Interface mutations in an antibody Fv designed against a DUF1905 domain-containing protein

The site on this DUF1905 domain-containing protein, from an unclassified Modestobacter, posed a problem of mixed chemistry. Aromatic rings, methionine and prolines lay among charged side chains and exposed backbone, so a binder had to cover nonpolar surface without stranding polar groups away from water. All structures and outcomes described here were computed, and none was measured.

Target sequence: MTTTSQPVDAAFSCVIAKDGAFPTYLELPGSAEVLGTRRAVRVAGTLDGHPFAATLMPSGRGPHWLPLKKALCAQIGKSEAGAPVQVHLAERAG

Starting Fv: VH: EVQLVESGGGLVQPGGSLRLSCAASEFIFDDIPESWVRQAPGKGLEWVSVILDEDDIHYADSVKGRFTISRDSSKNTLYLQMNSLRAEDTAVYYCARSEGPIALAYWGQGTLVTVSS VL: DIQMTQPPSPLFASVGDRVTITCRASQSIGNYLAWYQQKPGKAPKLLIYKASTLQSGVPSRFSGSGSETEFTLTISSLQPDDFATYYCQQWKTVPLTFGQGTKVEIK

Predicted structure:
């Protein structure tokens, strides 16, 4: 979060998903309404209490997807589809 | 909308090198999978390469060892370095990117690479 | 590698026809299949992802069905704008292979 950040206080209970060749990700139900957009959004917060920053991906007409790259999986100690992850978004760009 | 613009195509001799660029208009690349797809004149689409993550990069067998995909998040730009070019590499090269786990949702206009003596 | 096979081109049709284009995978890809439309001199355009989900902005006359190894793109009533080449692509696993394309031509 570098240029202009806005506070967000949104929590999501997610499970790890894997779709074909794409990396693992978390679907954030209701994120478009919380963030006021379906476009990509740079965010920061925590995953199971561990700090992170990432760009939330659009999913067409659905909620945003948080790519759960290998480094983030290592930080939270989880990588398998179906594993629960608690997401808290604290800040967003824009 | 996201707009992707390829550049760097042109005429090159066999054995030569060329670097393609793909500039994006709106967002940071480092979290979004990005691909190169090519189309030889009068032929179908051929997947060339994808960067899924900085350490999760894949190539078609036909280009492995000769082409290198990379990106620079600070410039919002995807690259394809093409070395040891062959006549068979002649094609329009498209950059493309996903929107979430949607397949290739955004495409550039393409840049023509011609490999000929 | 997963090979994607489409029927031989061209496919001849008239405005108003129901058009079906098939795509077969050499091994199961679940529903990880996309359909693209391409017109001459233009970049491909995503129509369908996850076998049956319509991309935003794509007319409702397009639909997709199938799973595993057999997939179908259907145009319920062909319009003049729909004369184009259609490609399937699997994205279950790398390499992310395309079918060879099916060109839909007038008559």
């Amino acid at each position: 979060m570098t240029t202009t950040s806005q506070p967000v206080d949104a929590a999501f209970s997610c499970v790890i998903a894997k779709d074909g060749a794409f990396p693992t990700y978390l679907e954030l139900p209701g994120s478009a309404e919380v963030l006021g957009t379906r476009r990509a959004v740079r965010v920061a917060g925590t995953l199971d209490g561990h700090p992170f920053a990432a760009t939330l991906m659009p999913s067409g007409r659905g909620p945003h997807w948080l790519p759960l790259k290998k480094a983030l999986c290592a930080q939270i100690g989880k990588s398998e589809a179906g594993a629960p992850v608690q997401v808290h978004l604290a800040e967003r760009a824009g | 909308e996201v707009q992707l613009v390829e550049s760097g195509g042109g005429l090159v001799q066999p054995g030569g090198s060329l670097r393609l660029s793909c500039a994006a208009s709106e967002f940071i690349f480092d979290d979004i999978p990005e691909s190169w797809v090519r189309q030889a004149p009068g032929k179908g689409l051929e997947w060339v390469s994808v960067i899924l993550d900085e350490d999760d990069i894949h190539y078609a067998d036909s280009v492995k060892g000769r082409f290198t995909i990379s990106r620079d998040s600070s410039k919002n730009t995807l690259y394809l370095q093409m070395n040891s070019l062959r006549a068979e590499d002649t094609a329009v090269y498209y950059c493309a990117r996903s929107e979430g786990p949607i397949a290739l949702a955004y495409w550039g206009q393409g840049t023509l690479v011609t490999v000929s003596s | 590698d997963i090979q994607m096979t489409q029927p031989p081109s061209p496919l001849f049709a008239s405005v108003g026809d129901r058009v079906t284009i098939t795509c077969r995978a050499s091994q199961s890809i679940g529903n990880y299949l996309a359909w693209y439309q391409q017109k001459p001199g233009k970049a491909p355009k995503l129509l369908i992802y996850k076998a049956s989900t319509l991309q935003s902005g794509v007319p409702s006359r397009f639909s997709g069905s199938g799973s595993e190894t057999e997939f179908t793109l259907t145009i319920s009533s062909l319009q003049p704008d729909d004369f184009a080449t259609y490609y399937c692509q699997q994205w279950k696993t790398v390499p992310l292979t395309f079918g060879q394309g099916t060109k839909v031509e007038i008559k």

Numbering is sequential along each chain. Binder residues are marked VH or VL, and unmarked residues belong to the target. Each mutant was made from, and compared with, the best design so far, called the template.

The first mutant was VH S98->Y + VL W91->F. Both original residues lay against target F22, and VL W91 also shared a backbone hydrogen bond with A21. The variant showed essentially unchanged predicted binding and was not adopted. Both replacements kept these contacts, suggesting that a smaller ring could serve at VL 91, at least in this pairing.

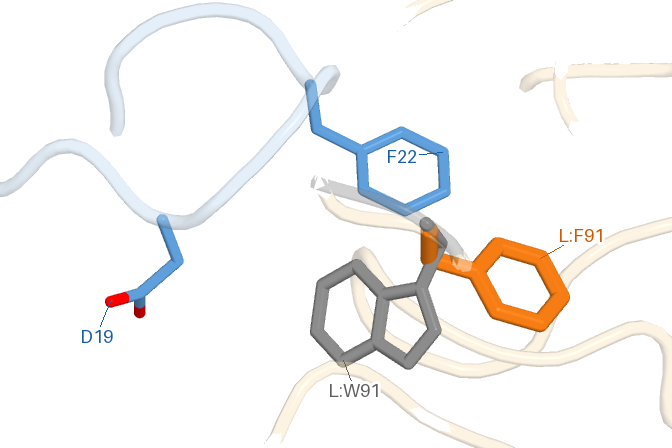
VL W91->F is shown near D19 and F22, with the old side chain gray, the new one orange and target residues blue. In every panel, a dashed line is a polar contact in that particular model; the description keeps to bonds found in a majority of the models.

In VH D31->P + G100->Y + P101->E, the original aspartate formed salt bridges with R42 and K69 and hydrogen bonds with T55. The glycine bonded to the P58 backbone, and the proline touched F22 and W65. The combination was a predicted loss for binding. Although VH Y100 reached F22, W65 and P67, VH P31 made none of the aspartate's polar contacts, and VH E101 kept only W65. Those losses, and a charge beside an aromatic surface, may have outweighed the added packing.

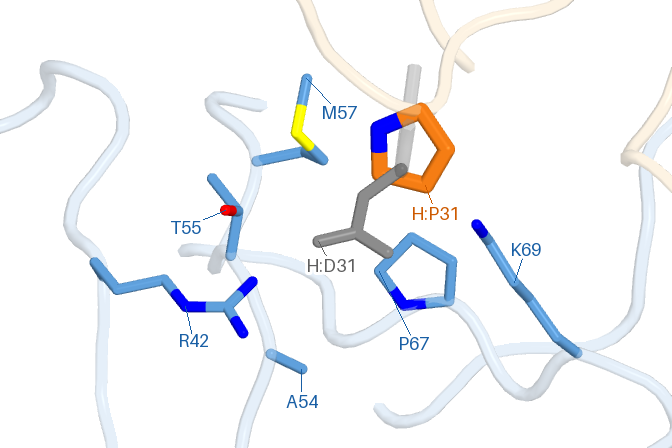
VH D31->P is shown with target R42, T55, P67 and K69.

VH D30->N + P101->A replaced an aspartate paired with R42 and the proline touching F22 and W65. With these mutations, predicted binding went down. VH A101 no longer reached F22, and both VH N30 and the neighbouring VH D31 lacked the earlier salt bridges to R42. Either mutation could have contributed.

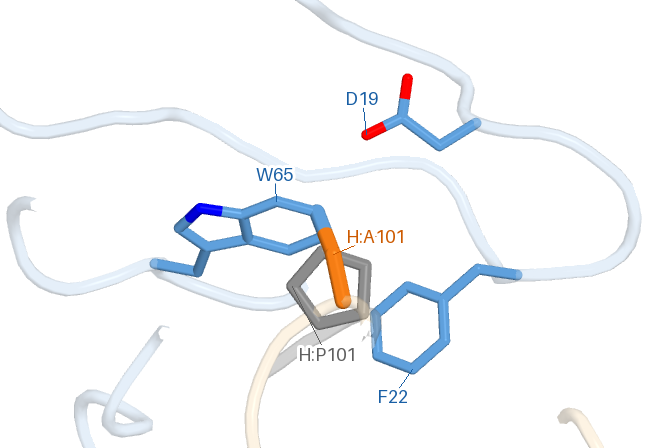
VH P101->A is shown with target D19, F22 and W65.

VH D30->N + E99->L again removed the partner of R42, along with a glutamate that touched P58 and bonded to the G60 backbone. Given this pair, the Fv was predicted to bind better, and it became the template. VH N30 only grazed K69, and VH L99 lightly met M57, P58 and W65. Elsewhere, VH D55 gained a salt bridge with K70, while hydrogen bonds to the T55 and P58 backbones disappeared. Leucine plausibly suited its nonpolar surroundings better than glutamate. The result also cast suspicion on VH P101->A in the preceding mutant.

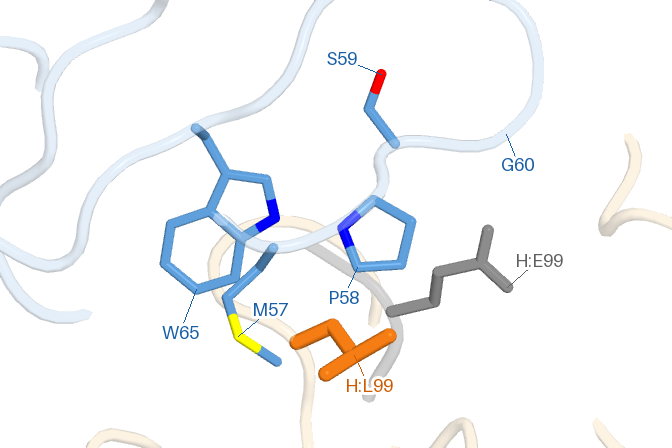
VH E99->L is shown with target M57, P58, G60 and W65.

Next came VH L52->F + VH A103->Y + VL K92->N. The leucine touched P23, the alanine had no stable target contact, and the lysine's backbone bonded to A21. Carrying these mutations, the Fv was expected to be a weaker binder than the template. Contacts at the three positions did not change, but VH D53 lost a hydrogen bond to the K70 backbone, and VH D55 exchanged its K70 salt bridge for a hydrogen bond. Added bulk may have disturbed CDR-H2.

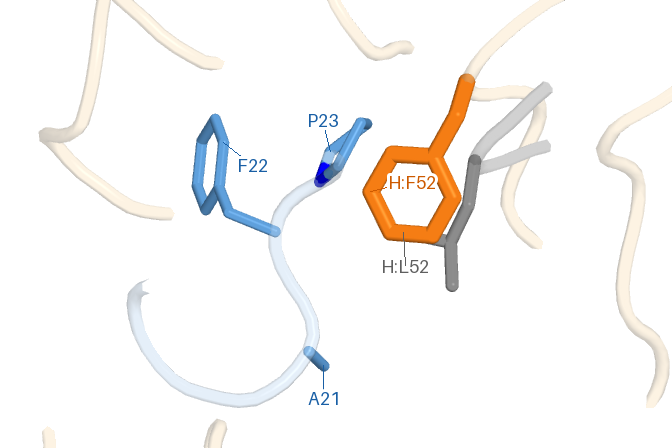
VH L52->F is shown with target A21, F22 and P23.

VH I32->F + VH D56->T + VL Y49->K altered an isoleucine resting on M57, an aspartate grazing K70 and a framework tyrosine without a stable target contact. All told, the variant was predicted to bind far more weakly. The new residues made much the same contacts, yet the VH D53 hydrogen bond and VH D55 salt bridge to K70 vanished again. A more positive binder may have suited this basic site poorly, though the direct contacts did not explain so large a loss.

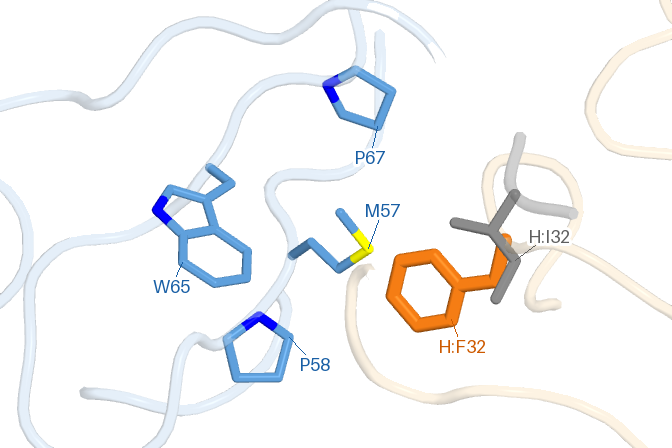
VH I32->F is shown with target M57, P58, W65 and P67.

VL W91->G + K92->N changed two CDR-L3 residues whose backbones bonded to A21, the tryptophan also covering F22. The variant showed poorer predicted binding. Both backbone bonds survived, but glycine offered F22 no side chain. Since phenylalanine had been tolerated, loss of the ring was a likely cause, although VL K92->N had now appeared in two weaker mutants.

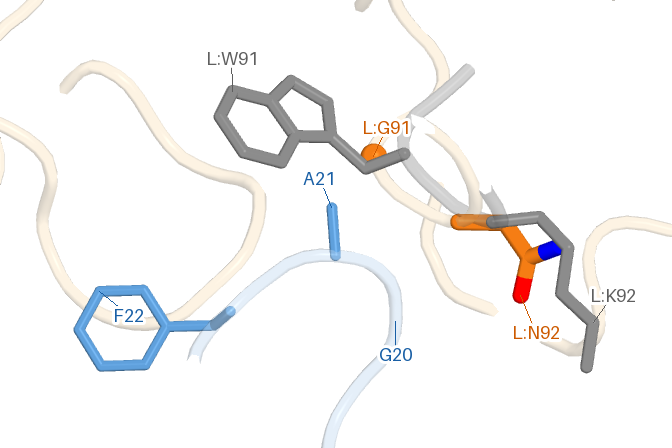
VL W91->G + K92->N is shown with target G20, A21 and F22.

In VH D31->N + S98->V + G100->P, the template's aspartate lay against P67, its serine grazed F22, and its glycine brushed F22 and W65. The combination was a predicted gain for binding and was carried forward. VH N31 bonded to the T55 backbone and touched K69, VH V98 packed against F22, and VH P100 met Y25 and P67. Unmutated VH residues added packing with F22, M57 and P67. Unlike a carboxylate, an amide can donate hydrogen bonds, while valine and proline add nonpolar surface and restrict a loop. Any of these effects may have helped.

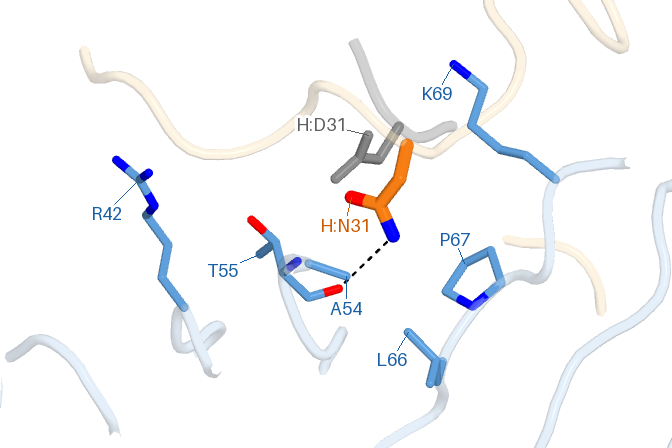
VH D31->N is shown with target R42, T55, P67 and K69.

VH N31->K + L99->S replaced the asparagine bonded to T55 and the leucine now seated against M57 and W65. When these mutations were made, modelled binding fell. VH K31 bonded to K69 through its backbone but lacked the T55 bond, and VH S99 only skimmed P58 and W65. Lysine was probably ill suited beside K69, and serine too small and polar to replace leucine.

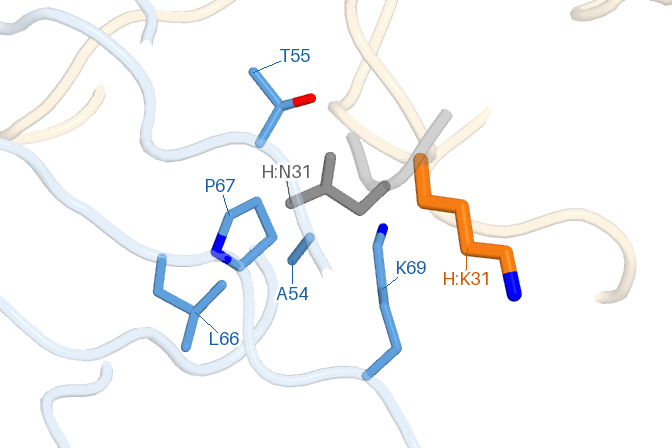
VH N31->K is shown with target A54, T55, P67 and K69.

VH N30->L + P101->L changed an asparagine in slight contact with K69 and a proline lying against Y25 and W65. Given both leucines, the Fv was predicted to bind far worse. It shifted on the target, and the VH L30 backbone bonded to T55 while VH N31 lost its own bond there. VH L101 merely brushed R61 and W65. All three replacements of VH P101 thus occurred in weaker mutants, suggesting that its compact ring mattered, although none was tested alone.

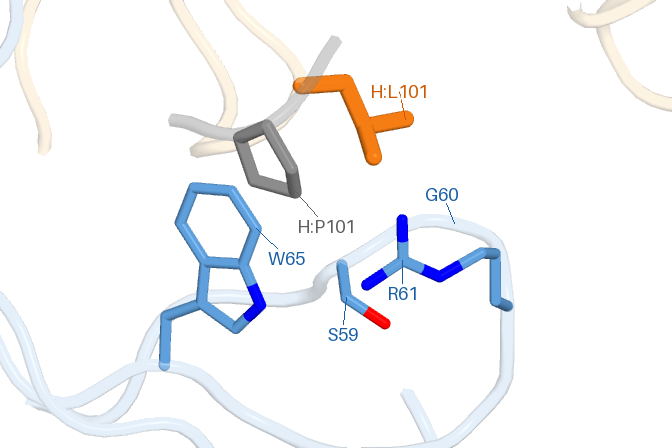
VH P101->L is shown with target S59, G60, R61 and W65, with the old binder laid onto the new pose.

In VH L52->Y + D55->N, the original leucine touched F22 and P23, and the aspartate paired with K70. With these mutations, the Fv was modelled as a weaker binder than the template. VH Y52 kept P23 and bonded to the A21 backbone but left F22, while VH N55 only grazed K70 and A71. The new hydrogen bond apparently did not repay the lost salt bridge and packing.

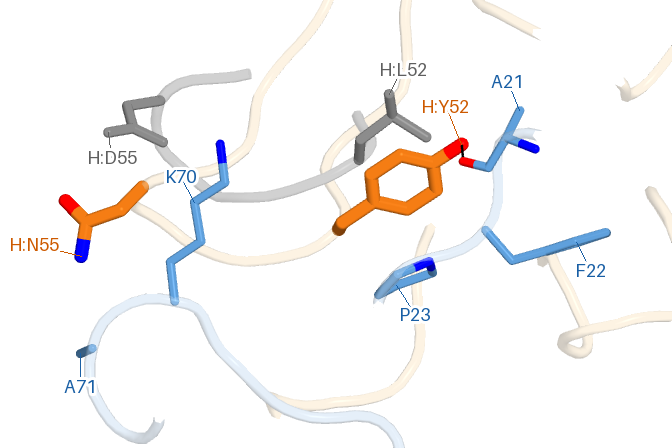
VH L52->Y + D55->N is shown with target A21, F22, P23, K70 and A71.

VH N31->D + VH D53->S + VL W91->G involved three loops. The asparagine bonded to T55, the aspartate touched K69 and bonded to the K70 backbone, and the tryptophan covered D19 and F22. Overall, the variant bound far more weakly in the prediction. The binder shifted, VH D31 lacked the T55 bond, VH S53 made no lasting contact, and VL G91 kept only its backbone bond to A21. Weakening three anchors together probably accounted for the size of the loss.

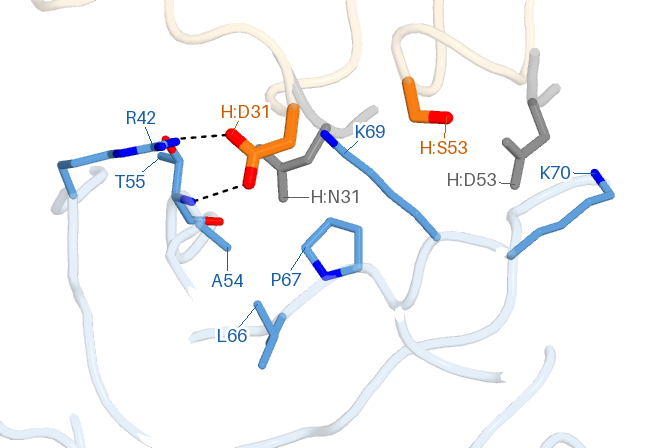
VH N31->D + D53->S is shown with target R42, T55, P67, K69 and K70.

In VL Y32->L + Y49->L + S56->P, the first tyrosine lay over D19 and G20, the second brushed R61 and W65, and the serine touched G60. The variant showed much poorer predicted binding. VL L32 retained only D19, the other two positions disengaged, and the salt bridge from VH D55 to K70 was lost. These VL contacts may together have steadied the orientation of the Fv.

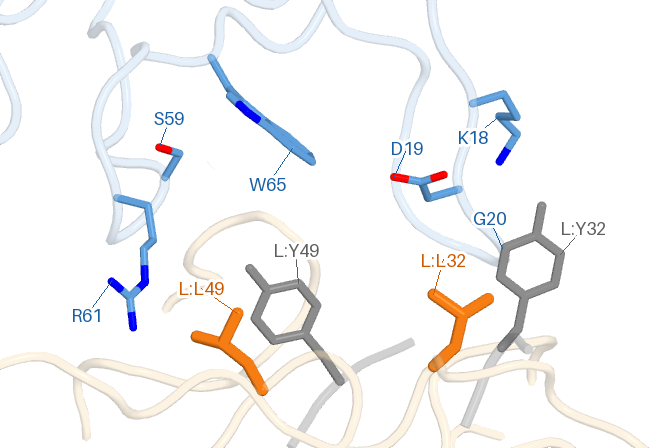
VL Y32->L + Y49->L is shown with target D19, G20, R61 and W65.

VH I28->T + VL V94->L replaced an isoleucine against T55 and a valine that scarcely reached A21. The pair was a gain for computed binding, and this mutant became the template. VH T28 kept the T55 contact, and VL L94 packed against A21. VH F29 also gained contact with R42, and VH N30 hydrogen-bonded to K69. The longer leucine may have filled a gap, and threonine may have let CDR-H1 settle, but their contributions were not separated.

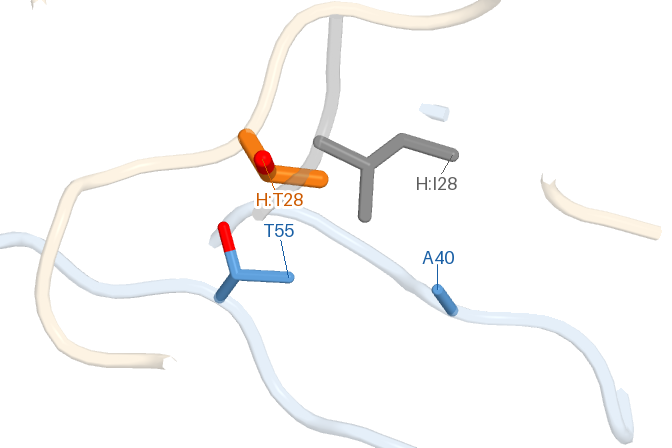
VH I28->T is shown with target A40 and T55.

VH L99->P + VL L96->Y changed two leucines, the first against M57 and W65 and the second against F22. With these mutations, predicted binding dropped sharply. VH P99 kept M57 but lost W65, whereas VL Y96 kept F22 and added a bond to the A21 backbone. CDR-H1 also lost packing with R42, A53 and T55, suggesting that the proline's constraint or the tyrosine's bulk was felt across the interface.

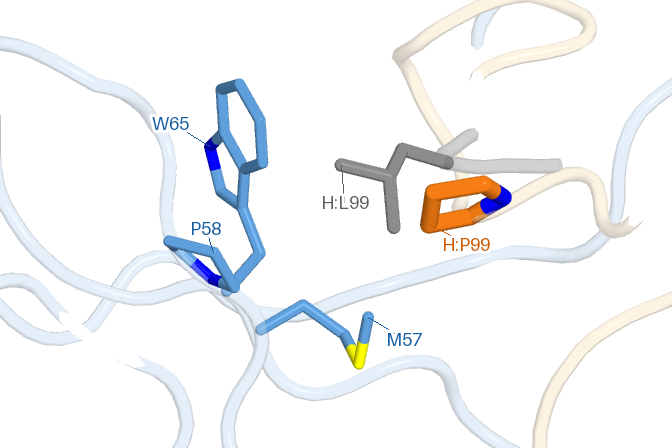
VH L99->P is shown with target M57, P58 and W65.

In VH N31->S + VH D53->R + VL W91->Y, the template's asparagine bonded to the T55 and P67 backbones, its aspartate paired with K69 and bonded to K70, and its tryptophan covered D19 and F22. Given these mutations, the Fv was expected to bind far worse. VH S31 only grazed P67 and K69. VH R53 touched P23 and K70 without either polar bond, and VL Y91 kept F22 but lost D19. Charge reversal beside two lysines and loss of the amide seemed the likeliest causes.

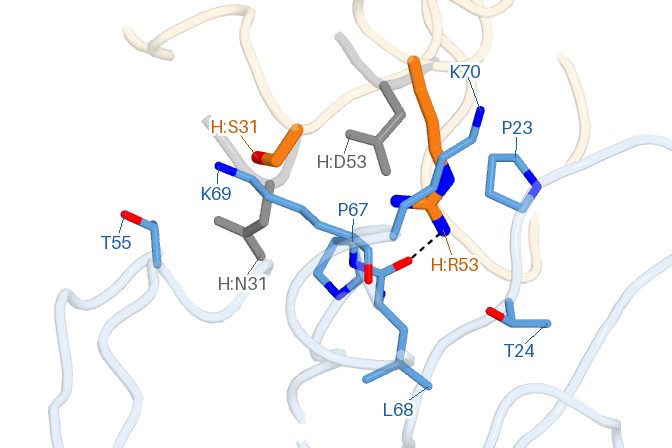
VH D53->R + N31->S is shown with target P23, T55, P67, K69 and K70.

The best design overall carried VH I28->T + D30->N + D31->N + S98->V + E99->L + G100->P together with VL V94->L. It was predicted to bind far better than the starting Fv, and its interface was modelled with confidence.

Final Fv: VH: EVQLVESGGGLVQPGGSLRLSCAASEFTFNNIPESWVRQAPGKGLEWVSVILDEDDIHYADSVKGRFTISRDSSKNTLYLQMNSLRAEDTAVYYCARVLPPIALAYWGQGTLVTVSS VL: DIQMTQPPSPLFASVGDRVTITCRASQSIGNYLAWYQQKPGKAPKLLIYKASTLQSGVPSRFSGSGSETEFTLTISSLQPDDFATYYCQQWKTLPLTFGQGTKVEIK

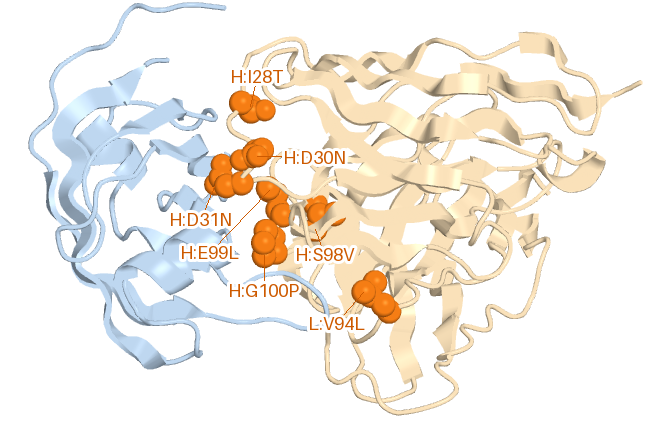
The final complex is shown with the target pale blue, the binder pale orange and side chains that differ from the start as orange spheres.

Because mutations always came in groups, preferences at single positions remained inferences. Over target F22, P23, Y25, M57, W65 and P67, the predictions favored compact nonpolar side chains, namely isoleucine at VH 32, leucine at VH 52, and valine, leucine and two prolines at VH 98 to 101. They favored asparagine at VH 31 to bond with the T55 and P67 backbones, supported by VH T28 and VH N30, and an acidic CDR-H2, especially VH D53 and VH D55, facing K69 and K70. Along the target loop from D19 to F22, they favored aromatic rings at VL 32 and 91 and leucines at VL 94 and 96. They disfavored combinations that removed CDR-H2 acids, placed positive charge near the two lysines, replaced VH P101, stripped the ring from VL 91, or put aromatic bulk at VH 32, VH 52 or VL 96.